The starting design is an antibody Fv that sits against a helix and neighbouring loops of an HMA domain-containing protein from Alphaproteobacteria.

Target sequence: MEDRGVTTMQFLVPDMTCGSCVKHVREAITALDSSATVEADTVERKISVSTTALQADVEKALADDGYPVTAI

Starting design: VH: EVQLVESGGGLVQPGRSLRLSCTASGFTLSEYDMDWVRQAPGKGLEWVAEIFDKLDGGHTEYAESVKGRFTISRDDSKSIVYLQMNSLRTEDTALYYCTREHSGTGGKYTVPNMNVWGKGTTVTVSS VL: DIQMTQSPSSVSASVGDRVTITCRASQSISKYLNWYQQKPGKAPKLLIYKANILQSGVPSRFSGSGSGTDFTLTISSLQPEDFASYFCQQVLNDRYTFGGGTKVEME

This is the structural model for those sequences.
Amino acid sequence: MEDRGVTTMQFLVPDMTCGSCVKHVREAITALDSSATVEADTVERKISVSTTALQADVEKALADDGYPVTAI
Amino acid sequence: EVQLVESGGGLVQPGRSLRLSCTASGFTLSEYDMDWVRQAPGKGLEWVAEIFDKLDGGHTEYAESVKGRFTISRDDSKSIVYLQMNSLRTEDTALYYCTREHSGTGGKYTVPNMNVWGKGTTVTVSS
Amino acid sequence: DIQMTQSPSSVSASVGDRVTITCRASQSISKYLNWYQQKPGKAPKLLIYKANILQSGVPSRFSGSGSGTDFTLTISSLQPEDFASYFCQQVLNDRYTFGGGTKVEME
Repeated sequence: MEDRGVTTMQFLVPDMTCGSCVKHVREAITALDSSATVEADTVERKISVSTTALQADVEKALADDGYPVTAI
Repeated sequence: EVQLVESGGGLVQPGRSLRLSCTASGFTLSEYDMDWVRQAPGKGLEWVAEIFDKLDGGHTEYAESVKGRFTISRDDSKSIVYLQMNSLRTEDTALYYCTREHSGTGGKYTVPNMNVWGKGTTVTVSS
Repeated sequence: DIQMTQSPSSVSASVGDRVTITCRASQSISKYLNWYQQKPGKAPKLLIYKANILQSGVPSRFSGSGSGTDFTLTISSLQPEDFASYFCQQVLNDRYTFGGGTKVEME
């Protein structure tokens, strides 16, 4: 039961300030990888992403949708 | 078949209260964010309120025109969304639609959009 | 709240005409805008989401464009079933405000 190629990434998402922002962030990531999971914290403005997508591709997709991020 | 059926509308005097119900069928209500949208006679659409699914914390938001007077809530075990409307005003007269967002945990995480609508229930606030 | 200004408020057109409807946001909403169609006595129907993506089942004569503050819905060749009211809606934040609507009616 090992899911090869799935990695977990964490980002600061300064512009994720509301519930709809979380929806937009999740949409951007699931458009890259429909099986990805996203845990979001609007107080800390952090997300945890489990995906087969490359970190650079996740960062680009989020930035392109207006949510530039910093890896942590 | 996915359906939303609103009920509870009627004629009331200003200052009184009404509770609208939206009965959902054909899908698991708890997985979806839900909204109320109203339309005054001969006028455009006005978003009224949103309630997130409980996995996203059950957060609620309200249009400024109704904040403090209206309360959206949900009973997922009964598949019903409610709109409690207090201190009604004549400008609240409208057809009230219940809508399901195509977002949240059940909707494959898309940009929020309202792709399922009920038929609406009419609220008339008049002396 | 983000104000959505829609124009024109109405347009008279004939079958076959190209119809353009605009929506302006009071601040940038990126591409987080939807378009709806409403026929008399019916609930609204989603046409376009995220500014330019057609909902399943929507004819290709409908198209959306724009980003930021200025958005356009275009019907390239108006059909009899397209006489209706059209609404934009911003979905950037938690208060999903609609534009005032545009009624497309037969000339």

All structures and outcomes here are predictions, untested by experiment. Binder residues are marked VH or VL and numbered sequentially along each chain.

Target Lys23 forms salt bridges with VH Asp33, Glu50 and Glu101, while VH Phe52 lies against it. VL Asn93, Asp94 and Tyr96 hydrogen-bond to target Ser20, and VL Tyr32 rests on target His24 and Tyr67. Each new design is built from the best so far, the incumbent.

## Design 1

The predicted consequence of VH D33A, VH Y109P and VL V91R is a loss in binding. Alanine cannot keep the salt bridge to target Lys23, and proline replaces a ring that covers target Arg26, Glu27 and Thr30. The variant has no reliable placement, so its new contacts are unknown.

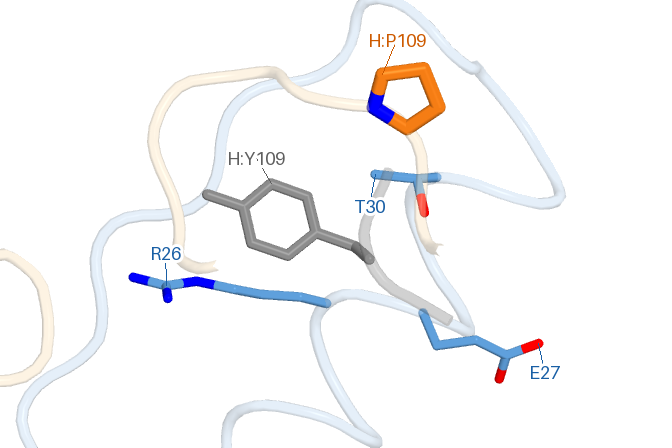
VH Y109P on the incumbent's pose, with the old side chain gray, the new one orange, and target Arg26, Glu27 and Thr30 blue. In every panel, a dashed line is a polar contact in that particular model; the discussion ignores those that don't recur across predictions.

## Design 2

Given VH S103Q and VL N93I, the binder is predicted to bind worse. VH Ser103 only grazes target Lys23, and VL Asn93 bonds to target Ser20 through its backbone, as isoleucine could in principle. With the new pose uncertain, the contacts do not explain the loss.

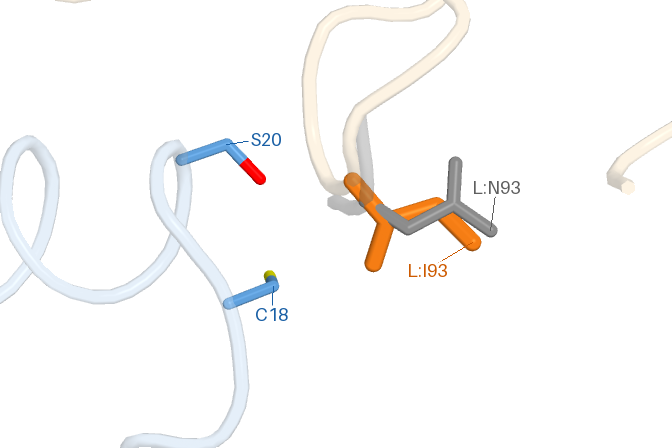
VL N93I beside target Cys18 and Ser20.

## Design 3

Between the incumbent and a variant with VL S30D, D94F and Y96R, the better predicted binder is the incumbent. No dependable pose emerges. Phenylalanine lacks the carboxylate that bonds to target Gly19 and Ser20, and arginine brings positive charge toward target Lys23, so either could contribute.

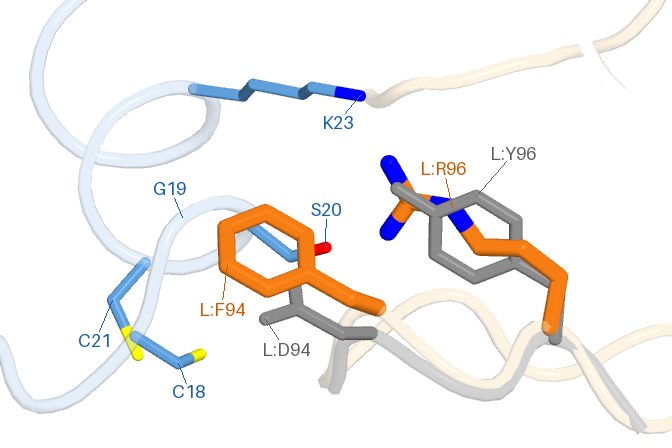
VL D94F and Y96R on the incumbent's pose, near target Gly19, Ser20 and Lys23.

## Design 4

With VH D33L, VH D56T and VL Y32I, the modelled hold on the target is weaker. The binder shifts: VH Leu33 meets target Gly19 instead of pairing with Lys23, and VL Ile32 loses the tyrosine's contacts. VH Thr56 trades a salt bridge to target Arg26 for a hydrogen bond, and touches target Val22 and Lys23. These new contacts apparently do not repay the losses.

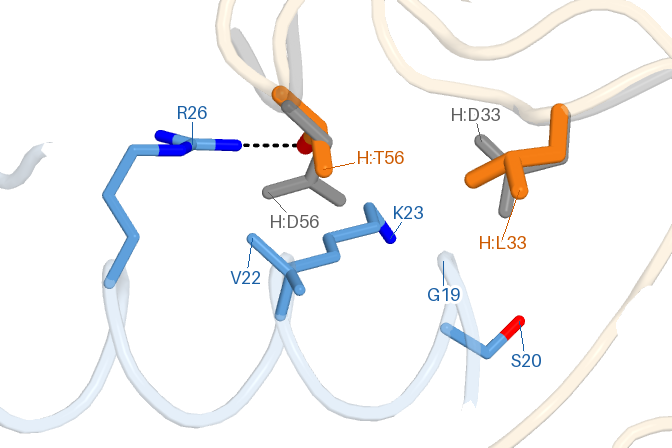
VH D56T and D33L near target Gly19, Val22, Lys23 and Arg26, with the incumbent overlaid on the new pose.

## Design 5

VH E50D, S103Y and T110N are predicted to make binding far worse. The shorter aspartate may fail to reach target Lys23, and tyrosine may crowd that same lysine. Without a trustworthy pose, both ideas remain conjecture.

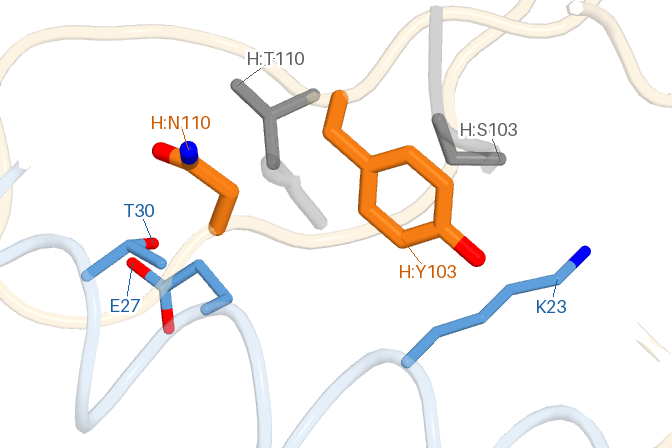
VH S103Y and T110N on the incumbent's pose, near target Lys23, Glu27 and Thr30.

## Design 6

Set against the incumbent, the variant with VH Y109P and VL V91R is predicted to bind about equally well, and is not adopted. The proline makes no lasting contact and VH Pro112 loses its packing, but VL Arg91 keeps the backbone bond to target His24. New packing, of VH His102 on target Lys23 and VL Asp94 on target Gly19, may compensate.

Design 1 differs only by VH D33A, which implicates the missing aspartate in that loss.

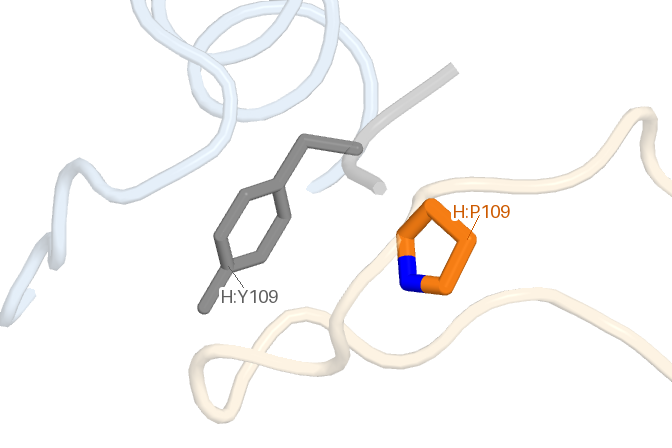
VH Y109P with the incumbent overlaid on the new pose and no target residue close enough to draw.

## Design 7

The computed effect of VH E101K and VL Y32R is a large loss in binding. The first reverses a charge paired with target Lys23, probably turning attraction into repulsion. The second removes the ring lying against target His24 and Tyr67. The complex cannot be modelled with confidence.

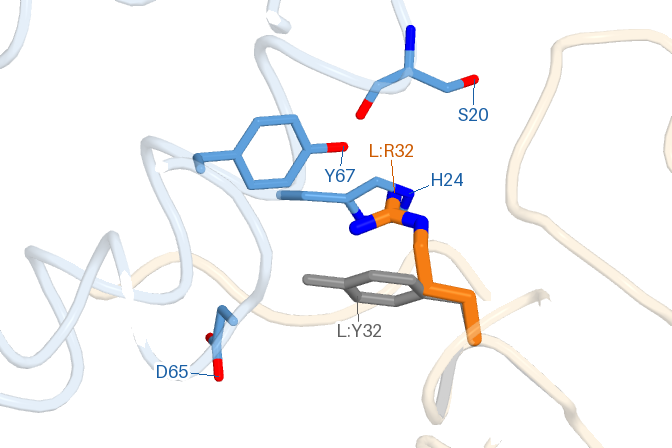
VL Y32R on the incumbent's pose, near target Ser20, His24, Asp65 and Tyr67.

## Design 8

If the binder receives VH D33K, VH Y109Q and VL L92M, it is expected to bind far worse. No convincing pose results. Another acidic partner of target Lys23 becomes lysine, so repulsion is again plausible, although the other substitutions may contribute.

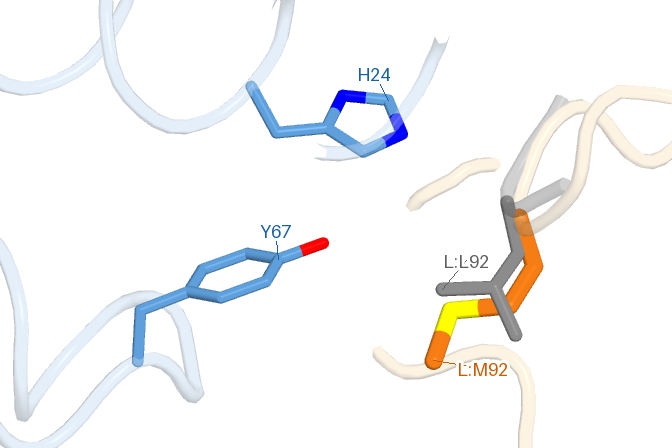
VL L92M on the incumbent's pose, near target His24 and Tyr67.

## Design 9

Of the incumbent and a variant with VH Y109V, VL K50L and VL Y96M, the incumbent is predicted to bind better. Leucine cannot form the salt bridges to target Glu27 and Asp65, and methionine lacks the hydroxyl that bonds to target Ser20 and Lys23. These polar losses may be responsible, but the new arrangement is uncertain.

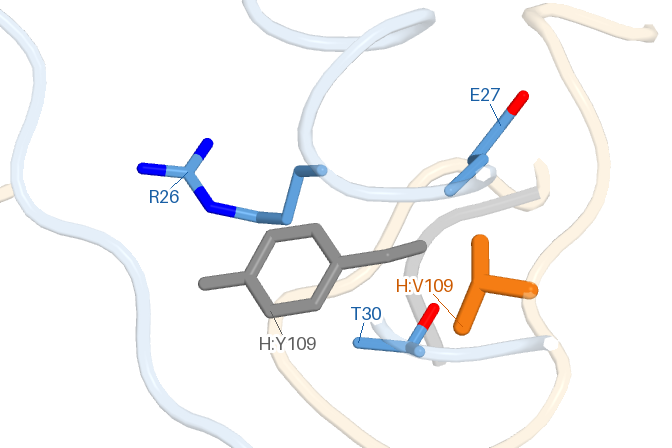
VH Y109V beside target Arg26, Glu27 and Thr30.

## Design 10

With VH F52I, VH S103W and VL D94F, the predicted grip is far weaker. An aromatic face is removed from target Gly19 and Lys23, bulk arrives near that lysine, and target Ser20 loses its carboxylate partner. No clear pose shows which matters most.

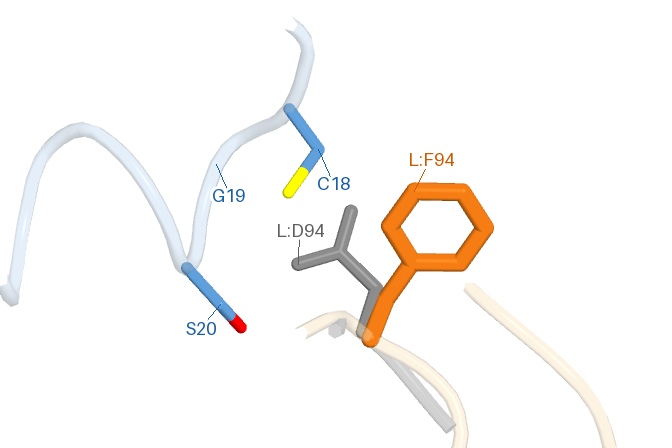
VL D94F on the incumbent's pose, near target Cys18, Gly19 and Ser20.

## Design 11

VH F52D, VL Y32G and VL D94N make the computed binding far worse. Two interface rings disappear, and neutral asparagine may accept hydrogen bonds from target Gly19 and Ser20 less well than aspartate. The binder finds no settled position.

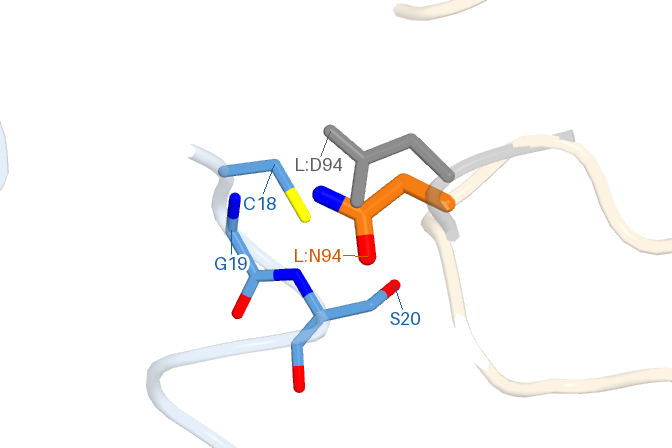
VL D94N on the incumbent's pose, near target Cys18, Gly19 and Ser20.

## Design 12

Compared with the incumbent, the variant with VH H102L, VH Y109F and VL L92A is a stronger predicted binder, and replaces it. VH Phe109 stays against target Arg26 and Thr30 but leaves Glu27. VL Ala92 only brushes target His24, where leucine made a backbone bond, and VH position 102 has no stable contact before or after. VH Ser103 gains a hydrogen bond to target Lys23, which may help, but no single substitution can be credited.

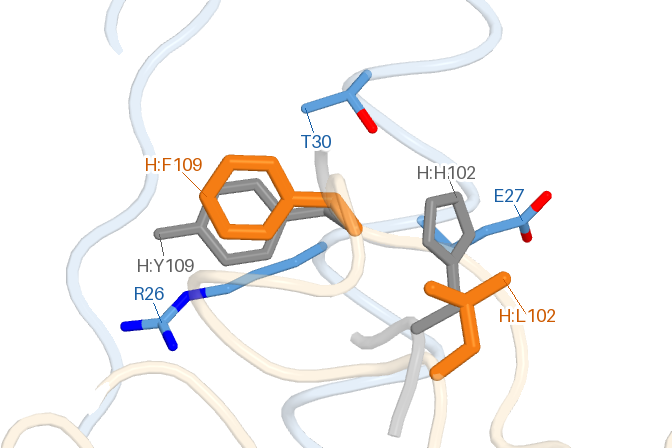
VH Y109F and H102L with target Arg26, Glu27 and Thr30.

## Design 13

The predicted result of VL I29V and S30M is a gain in binding, and both are carried forward. In the incumbent, VL Ser30 bonds to the backbone of target Asp65; methionine instead lies against target Gly66, whose lack of a side chain may allow close packing. VL position 29 makes no lasting contact either way, so any effect is probably indirect. VH Ser103 loses its bond to target Lys23.

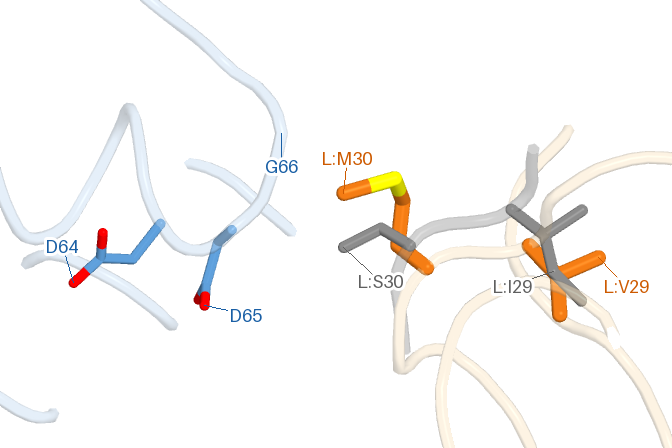
VL S30M and I29V with target Asp64, Asp65 and Gly66.

## Design 14

Given VH E50D, E101R and T110V, the binder is expected to bind worse, so the incumbent stays. Neither VH Asp50 nor VH Arg101 keeps its predecessor's salt bridge to target Lys23, while VH position 110 remains peripheral. VH Asp56 picks up a bridge to the lysine, apparently too little to compensate.

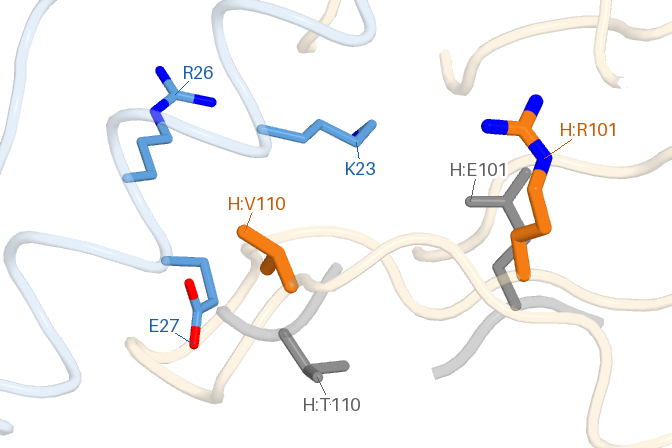
VH T110V and E101R with target Lys23, Arg26 and Glu27.

## Design 15

VH M34I, D56H and S103E are predicted to make binding better, and all are kept. VH His56 exchanges the salt bridge to target Arg26 for a hydrogen bond and adds packing against target Val22 and Lys23. VH Ile34 and Glu103 make no persistent contact. The histidine is a plausible contributor, but it is not tested alone, and threonine makes similar contacts in Design 4, a predicted loss.

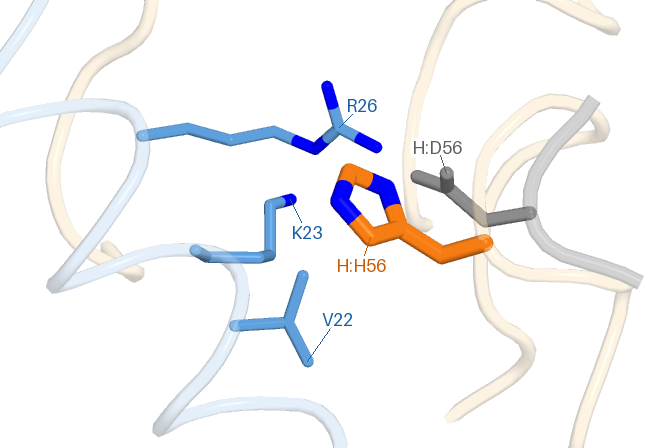
VH D56H beside target Val22, Lys23 and Arg26.

## What the target wants

Design 15 is the best overall, with far better predicted binding than the start. It combines the substitutions of Designs 12, 13 and 15.

Final design: VH: EVQLVESGGGLVQPGRSLRLSCTASGFTLSEYDIDWVRQAPGKGLEWVAEIFDKLHGGHTEYAESVKGRFTISRDDSKSIVYLQMNSLRTEDTALYYCTRELEGTGGKFTVPNMNVWGKGTTVTVSS VL: DIQMTQSPSSVSASVGDRVTITCRASQSVMKYLNWYQQKPGKAPKLLIYKANILQSGVPSRFSGSGSGTDFTLTISSLQPEDFASYFCQQVANDRYTFGGGTKVEME

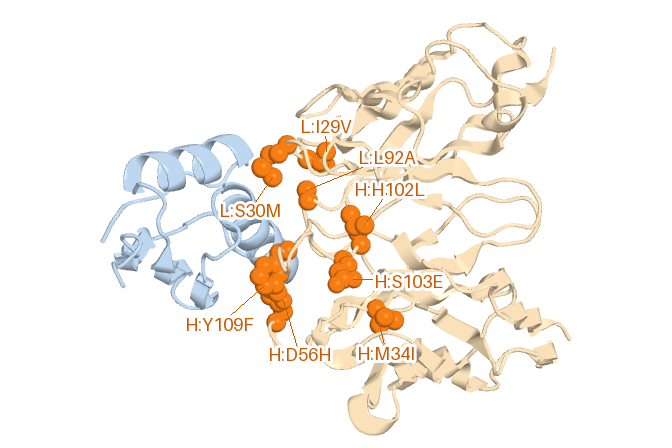
The final complex, with the target pale blue, the binder pale orange and side chains that differ from the start as orange spheres.

The predictions favor acidic side chains around target Lys23. In the final model these are VH Asp33, Asp53 and Glu101, with VH Asp53 now bridging instead of VH Glu50. They also favor keeping polar partners elsewhere: VL Asp94 and Tyr96 at target Ser20, and VL Lys50 between target Glu27 and Asp65.

Aromatic rings supply much of the packing: VH Phe52 on target Gly19 and Lys23, VL Tyr32 on target His24 and Tyr67, and the more replaceable VH Phe109 on target Arg26 and Thr30. Predicted gains accompany added packing from VL Met30 and VH His56.

Because the substitutions come in groups, these preferences are inferences. The predictions favor refining the edges of the interface while avoiding positive charge near target Lys23, shortening or removal of its acidic partners, hydrophobic replacements around target Ser20, and loss of the rings at VH 52 and VL 32.